# Reworking a nanobody's interface with a bacterial DUF4258 protein

The target was a bacterial DUF4258 domain-containing protein, and the starting design was a 121-residue nanobody. All structures and outcomes described here were computed, so they are plausible predictions that no measurement has checked.

Target sequence: MIKPDENLVPDWDEDNISHIAKHGLTPEQVEEVYYSEGPFPILAVKEKKKYIKSAEYRYRLWGTHASGTCIEVIVASYPHYGVWRCVTAFPMSNTTQKAYFKRVRK

Starting nanobody: QVQLQESGGGLVQPGGSLRLSCAASGRTSDTKDVSWFRQAPGKEREFVATADLILDRTFYADSVQGRFTVSRDNAKNTVYLQMNSLKPEDTAVYYCAIRPRGYGPPENSYWGQGTQVTVSS

Structure prediction before any mutation:
Amino acid sequence: MIKPDENLVPDWDEDNISHIAKHGLTPEQVEEVYYSEGPFPILAVKEKKKYIKSAEYRYRLWGTHASGTCIEVIVASYPHYGVWRCVTAFPMSNTTQKAYFKRVRK
Amino acid sequence: QVQLQESGGGLVQPGGSLRLSCAASGRTSDTKDVSWFRQAPGKEREFVATADLILDRTFYADSVQGRFTVSRDNAKNTVYLQMNSLKPEDTAVYYCAIRPRGYGPPENSYWGQGTQVTVSS
Repeated sequence: MIKPDENLVPDWDEDNISHIAKHGLTPEQVEEVYYSEGPFPILAVKEKKKYIKSAEYRYRLWGTHASGTCIEVIVASYPHYGVWRCVTAFPMSNTTQKAYFKRVRK
Repeated sequence: QVQLQESGGGLVQPGGSLRLSCAASGRTSDTKDVSWFRQAPGKEREFVATADLILDRTFYADSVQGRFTVSRDNAKNTVYLQMNSLKPEDTAVYYCAIRPRGYGPPENSYWGQGTQVTVSS
């Protein structure tokens, strides 16, 4: 099971900030999910392993930010540079939210 | 194109303090963050601290949290690393690195030449 590395710092720039803003999200809200500050546990959902050879590796992160909204974050990790990057983030679809709560409640 | 010069390293006793400087010359309006890394002999380079200029925040590695403080003098294009309560484990060459604004991976940093910090009784 993949778990976010809490020792990595977030890598924000104008590109990913503006991208998540189109989904109504801020860097703080995404960070609240990454660092598990919301009311429900976070779940790292494995992405395809075909691109593991790069310095970057990616996973999907399901969680809630501090006010409780369910979001999915696409995380790119760069452990050698001490950072993680939000590739994108958006509110969960109804289907994803149902799958998330089914897993976090049991 | 940015040129970086670290200074302020030296020999200090355990429990002592040093302040490192990273002076940037050239165009700094395109800077995303300024970071400090360190490398001890025989070890890989490790992250120490970042001043994020996009969100105006600072970040620290767990090993230095509460002991080191990063700050900036915008008028001088200089970033500082205040190092307090120094331990022998902090002995390393300290580097500053600047990442340019815009989309790009973290490998696209400009690096200084480093300054030696030695903590020894």

Residues are numbered sequentially along each chain, without an antibody numbering scheme. The nanobody lay across an acidic target loop running from Val9 to Asp13. Its Lys32, in CDR1, formed salt bridges with Asp11 and Asp13, while framework Phe47 and CDR2 Phe59 rested against Val9. Also in CDR2, Leu55 touched the target's Trp12, Ile17 and Pro27, and Arg57 paired with Glu31. From CDR3, Arg99 and Arg101 reached the target's Asp11 and Glu14, Tyr103 leaned on Arg85, and Pro106 and Glu107 lay against Tyr81.

## 1. P106R and S109M

With P106R and S109M, both in CDR3, the variant came out behind the starting design in the prediction. Pro106 had nestled against the target's Tyr78 and Tyr81, whereas Ser109 had no stable partner. The variant could not be placed reliably, so its contacts are unknown. Losing a compact, rigid ring beside the tyrosines may have been costly.

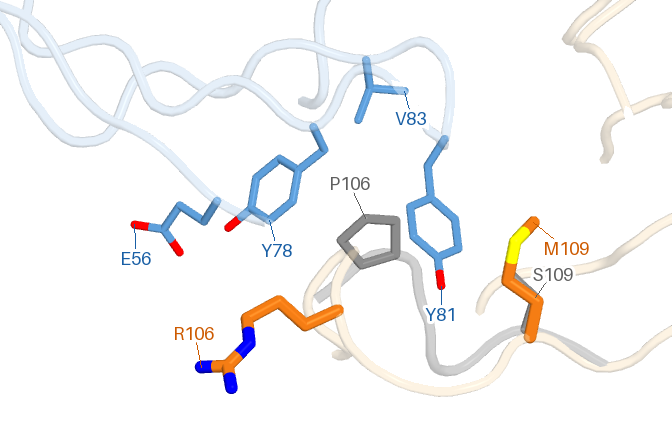
P106R and S109M near target Glu56, Tyr78, Tyr81 and Val83, with the variant laid onto the parent's pose, old side chains gray, new ones orange and target residues blue. Each close-up shows one of several predicted models, with close polar atoms joined by dashes; a bond that most other predictions lack is treated as absent in the text.

## 2. Y103D and N108S

The CDR3 mutations Y103D and N108S were predicted to weaken binding. Tyr103 had lain against the target's Arg85, and Asn108 had made no lasting contact. No dependable pose emerged. Aspartate might seem a natural partner for arginine, but it gives up the aromatic surface and brings negative charge to an already acidic neighbourhood.

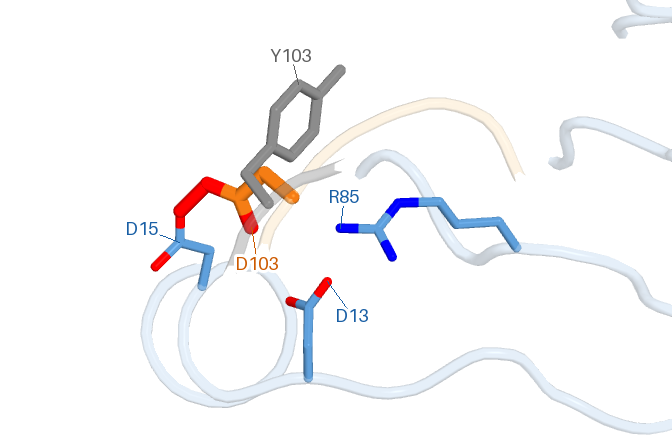
Y103D with target Asp13, Asp15 and Arg85.

## 3. L53V and E107R

Combining L53V in CDR2 with E107R in CDR3 had a negative predicted effect. Leu53 had no regular partner, while Glu107 had rested against the target's Tyr81. The variant's placement was too uncertain to show whether the shorter side chain or the reversed charge was responsible.

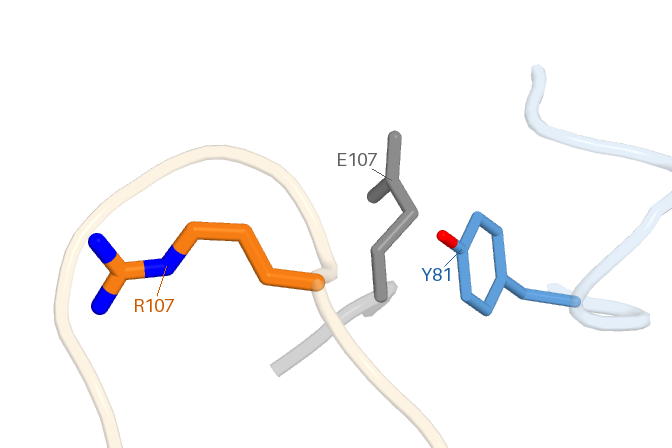
E107R beside target Tyr81.

## 4. K32W and R99K

The variant carrying K32W in CDR1 and R99K in CDR3 was predicted to bind far more weakly. Both original residues had formed salt bridges with the target's Asp11, and Lys32 also with Asp13. No credible pose remained. Tryptophan adds bulk and lysine lacks arginine's broad hydrogen-bonding group, so together they may have disrupted the fit to this loop.

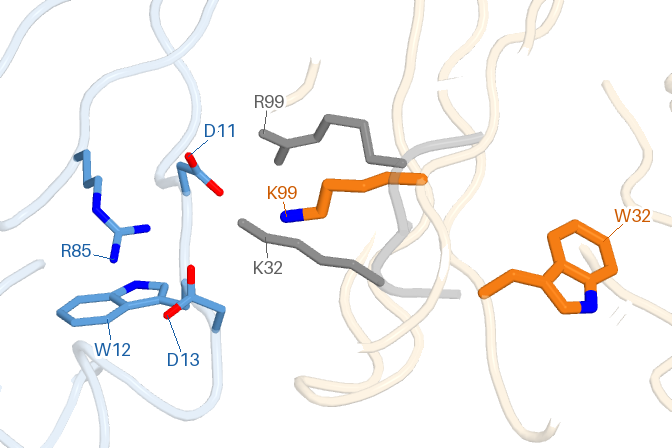
K32W and R99K near target Asp11, Trp12, Asp13 and Arg85, with the variant laid onto the parent's pose.

## 5. D33S and S109M

D33S in CDR1 and S109M in CDR3 were predicted to improve binding, and this variant became the parent. Asp33 had sat close to the like-charged Asp11 of the target. Serine removed that charge without making a steady contact of its own. Met109 reached the target's Tyr81, giving the ring a flexible, nonpolar partner that serine had not provided. Either mutation could have helped. Meanwhile, the binder's Lys32 exchanged its salt bridges for a hydrogen bond to the Trp12 backbone and moved away from Arg85.

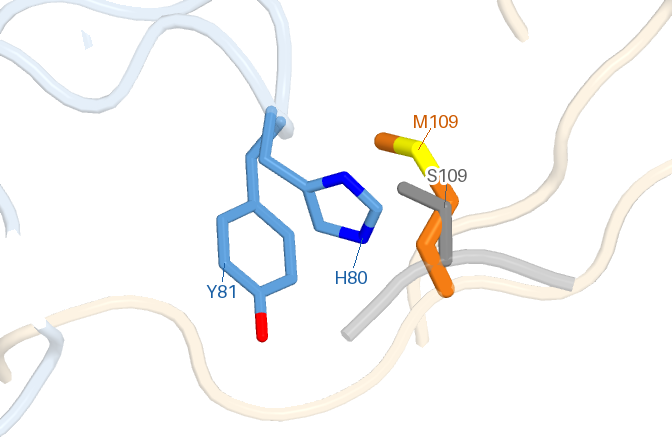
S109M with target His80 and Tyr81, the old binder laid onto the new pose.

## 6. Y103D and G104L

Mutating adjacent CDR3 residues, Y103D and G104L, was predicted to impair binding. In the parent, Tyr103 lay along the target's Asp13, Glu14 and Asp15, and the Gly104 backbone hydrogen-bonded to Asp13 and Arg85. Asp103 instead placed a like charge beside Asp15, Leu104 found no stable partner, and the pose shifted. Repulsion and lost hydrogen bonds are both plausible causes.

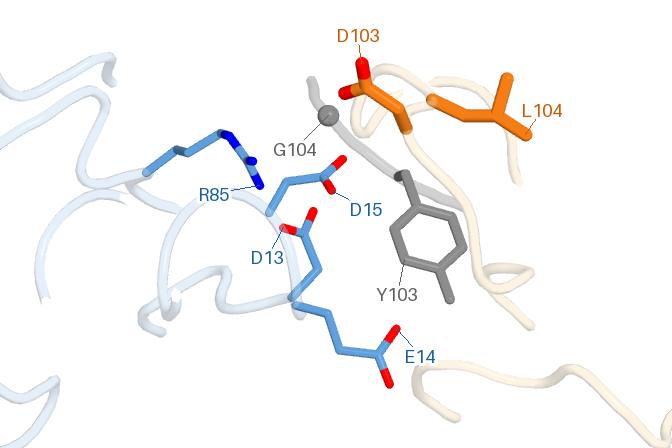
Y103D and G104L with target Asp13, Glu14, Asp15 and Arg85.

## 7. G102L and P106V

G102L and P106V, again in CDR3, left the variant far behind in the prediction. Gly102 had only grazed the target's Asp13, while Pro106 sat against Tyr78 and Tyr81. No trustworthy pose was found. Glycine permits unusual backbone turns and proline restricts them, so replacing both may have altered the loop's shape.

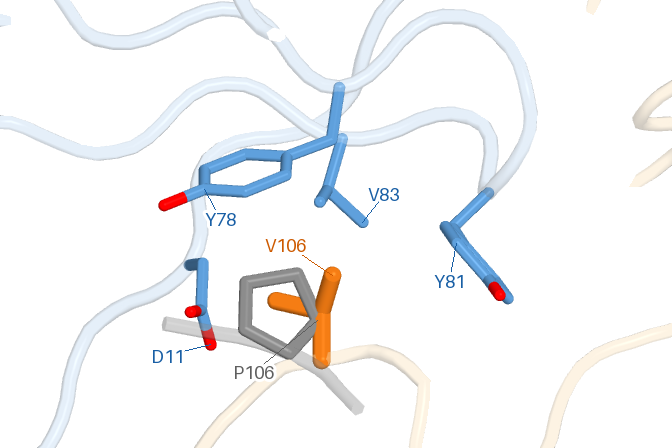
P106V among target Asp11, Tyr78, Tyr81 and Val83.

## 8. K32I and T50H

With K32I in CDR1 and T50H in CDR2, the variant was predicted to bind more tightly, and both mutations were kept. Ile32 gave up lysine's hydrogen bond to the target's Trp12 backbone and settled against Asp13. His50 touched Val9, as threonine had, but with a broader ring. The pose shifted, and the binder's Arg99 gained a salt bridge to Asp13, Ile54 met that same residue, and Leu55 reached Pro27. The benefit may have come from this overall reseating.

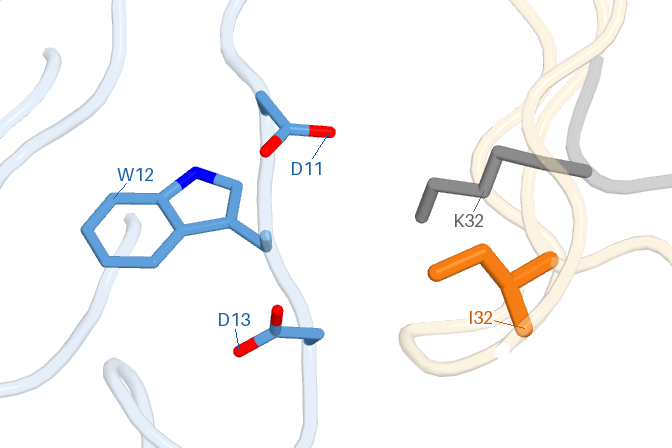
K32I with target Asp11, Trp12 and Asp13.

## 9. S35M and P106R

The predicted effect of S35M in CDR1 with P106R in CDR3 was negative. Met35 made fuller contact with the target's Val9 than serine had. Arg106 stayed against Tyr81 and hydrogen-bonded to it through the backbone, but lost proline's contacts with the target's Ser54 and Tyr78. The binder's Ile54 also left Asp13. These losses seem to have outweighed the gains.

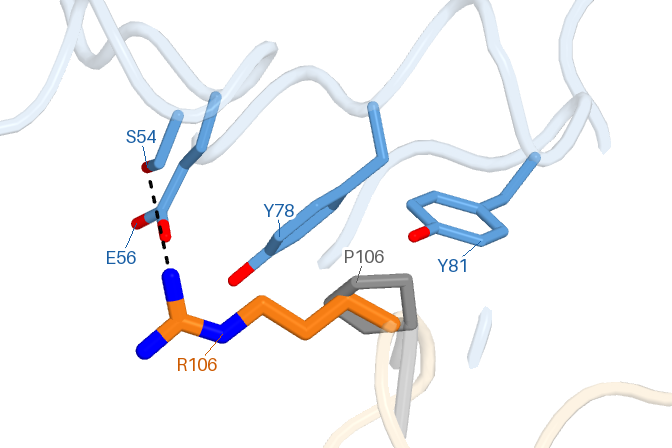
P106R with target Ser54, Glu56, Tyr78 and Tyr81.

## 10. F59L and P106V

F59L in CDR2 and P106V in CDR3 left predicted binding about unchanged, and the parent was retained. Leu59 took over phenylalanine's contact with the target's Pro10, and Val106 kept proline's contacts with Ser54, Tyr78 and Tyr81. Both sites apparently accepted another nonpolar residue. This casts suspicion on G102L in variant 7, although that had a different parent.

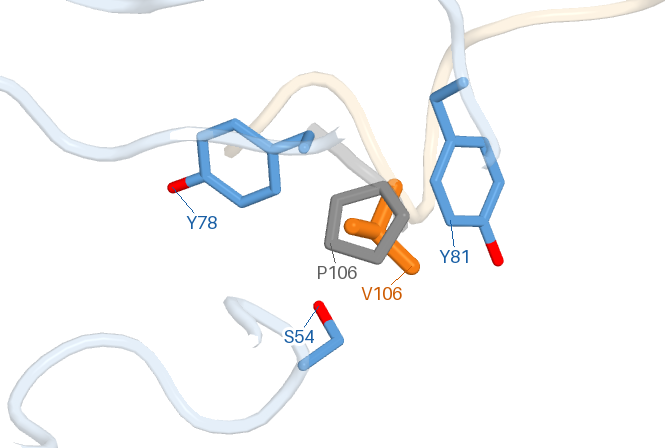
P106V with target Ser54, Tyr78 and Tyr81.

## 11. D52E and P105R

D52E in CDR2 together with P105R in CDR3 was predicted to weaken binding greatly. The longer Glu52 lay against the target's Trp12, which aspartate had merely brushed. Arg105 formed a salt bridge with the target's Glu56, but abandoned proline's seat among Asp11, Tyr78 and Val83. The pose moved, and the binder's Ile32 and Ile54 both lost Asp13. The new ion pair was probably a poor exchange for that close fit.

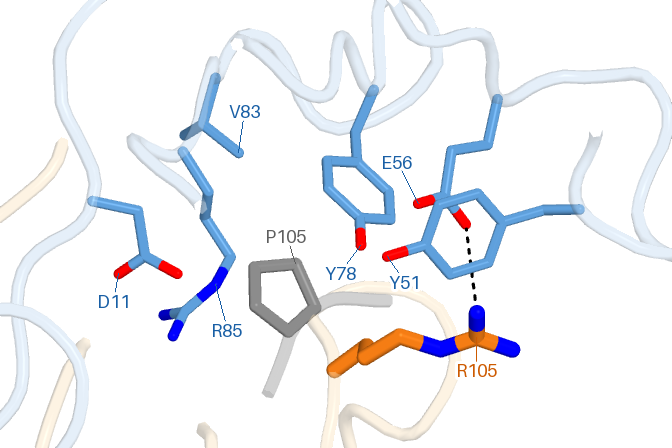
P105R with target Asp11, Tyr51, Glu56, Tyr78, Val83 and Arg85.

## 12. R101H and P105M

The variant with R101H and P105M, both in CDR3, came out behind in the prediction. Histidine, shorter and usually neutral, reduced Arg101's salt bridge with the target's Glu14 to a hydrogen bond. Met105 only skimmed Tyr78 and lost proline's contacts with Asp11 and Val83. Nonpolar character alone evidently did not reproduce proline's fit, though either mutation could explain the outcome.

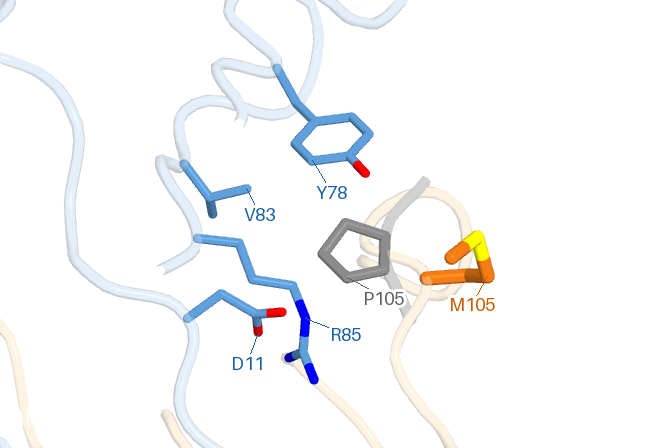
P105M with target Asp11, Tyr78, Val83 and Arg85.

## 13. R57S and F59H

Introducing R57S and F59H into CDR2 was predicted to impair binding. Arg57 had paired with the target's Glu31 and Phe59 had covered Pro10, and neither replacement held a steady contact. Serine lacks arginine's reach and charge, while the more polar histidine failed to keep a contact that leucine had preserved.

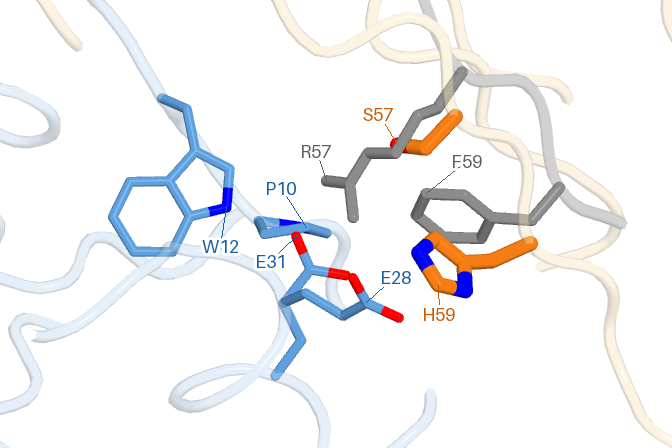
R57S and F59H with target Pro10, Trp12, Glu28 and Glu31.

## 14. L55R and G104E

L55R in CDR2 and G104E in CDR3 were predicted to strengthen binding, making this variant the new parent. Arg55 lost leucine's contact with the target's Ile17 but kept Trp12 and Pro27, and added salt bridges to Glu28 and Glu31, while the binder's Arg57 let go of Glu31. Arginine suits such a site, since its hydrocarbon stem can lie on nonpolar surface as its tip reaches the acids. Glu104 lay against the target's Arg85 and formed a salt bridge, where glycine by then had no stable contact. Both mutations matched local charge, and their contributions could not be separated.

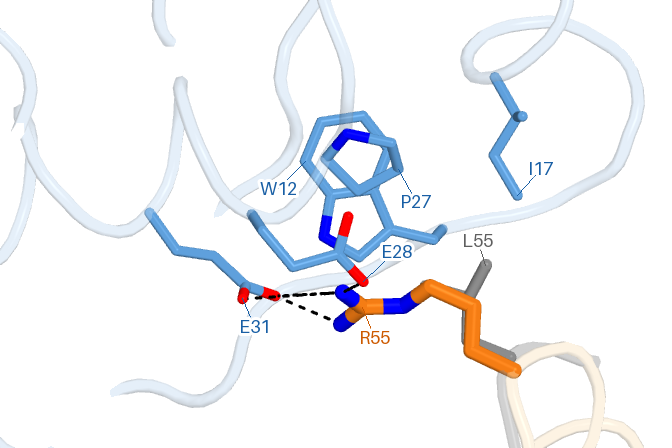
L55R with target Trp12, Ile17, Pro27, Glu28 and Glu31.

## 15. Y103D and P106R

With Y103D and P106R in CDR3, the variant was predicted to bind more weakly. Neither residue at position 103 engaged the target consistently. Arg106 kept Tyr81, touched the target's Ser54 and hydrogen-bonded to its backbone, but again lost Tyr78. With gains and losses in neighbouring residues as well, the contacts gave no clear explanation.

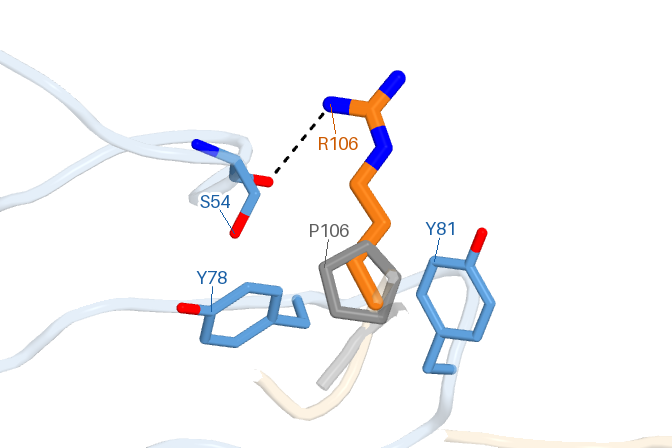
P106R with target Ser54, Tyr78 and Tyr81.

## 16. S35M and R55L

S35M in CDR1, paired with the CDR2 reversion R55L, had a strongly negative predicted effect. Leu55 regained the target's Ile17 but surrendered the salt bridges to Glu28 and Glu31, although Arg57 recovered the latter. Met35 reached the target's Val83, whereas serine had just brushed Val9. The pose shifted, and framework residues Phe37, Arg45 and Phe47 lost their respective contacts with Val9, Pro79 and Asn7. Methionine's bulk may have compounded the loss of charge pairing.

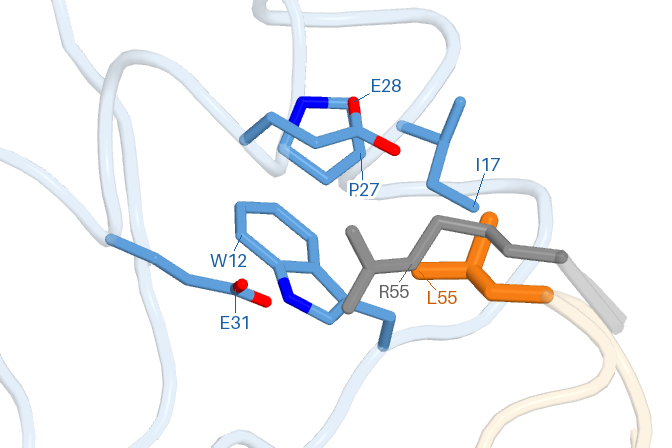
R55L with target Trp12, Ile17, Pro27, Glu28 and Glu31.

## 17. H50T and M109D

The CDR2 reversion H50T, with M109D in CDR3, came out far behind in the prediction. His50 had covered the target's Val9 and Pro10, and Met109 had lain on Tyr81 and Val83. The variant could not be positioned with any certainty. Earlier parents had tolerated Thr50, so placing a charge against that largely nonpolar patch is the likelier cause.

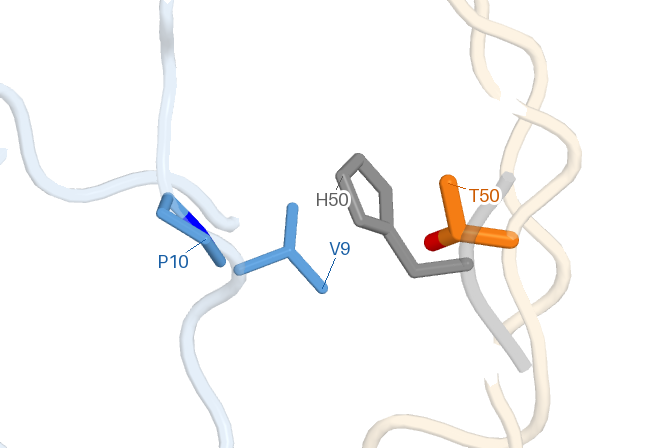
H50T near target Val9 and Pro10, with the variant laid onto the parent's pose.

## The final design

Variant 14 was the best design, carrying K32I, D33S, T50H, L55R, G104E and S109M. It was predicted to bind far more tightly than the starting nanobody, with a confidently modelled interface.

Final nanobody: QVQLQESGGGLVQPGGSLRLSCAASGRTSDTISVSWFRQAPGKEREFVAHADLIRDRTFYADSVQGRFTVSRDNAKNTVYLQMNSLKPEDTAVYYCAIRPRGYEPPENMYWGQGTQVTVSS

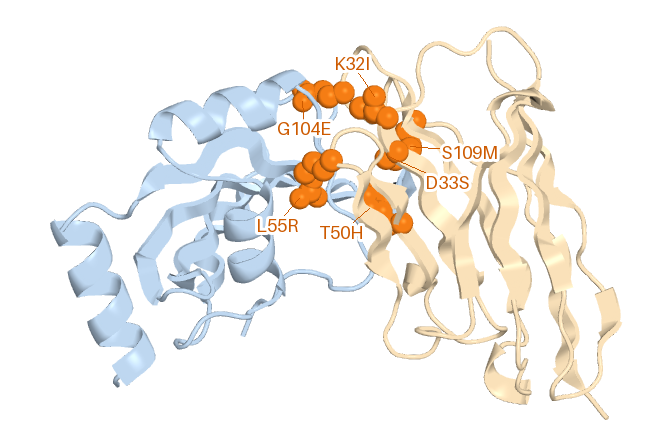
The final complex, with the target pale blue, the binder pale orange and side chains that differ from the start as orange spheres.

## What the target wants from a binder

The predictions favored charge matched to each patch, though every mutation was tested in a pair, so individual preferences remain inferences. Binder arginines at 55 and 57 suited the target's helical Glu28 and Glu31, and those at 99 and 101 suited Asp11, Asp13 and Glu14. Glutamate at 104 complemented the target's Arg85.

Elsewhere they favored close, uncharged contact. The binder's Ile32 and Ile54 rested on Asp13, while His50, Phe37 and Phe47 surrounded Val9, and position 59 accepted phenylalanine or leucine. The target's Tyr78, Tyr81 and Val83 called for proline at 105, a compact proline or valine at 106, and methionine at 109, supported by framework Trp111.

The predictions argued against aspartate at binder positions 103 and 109, and possibly 33, against long side chains at 35, 105 and 106, and against replacing Gly102 with leucine. New salt bridges accompanied better predicted binding when the surrounding fit was largely preserved.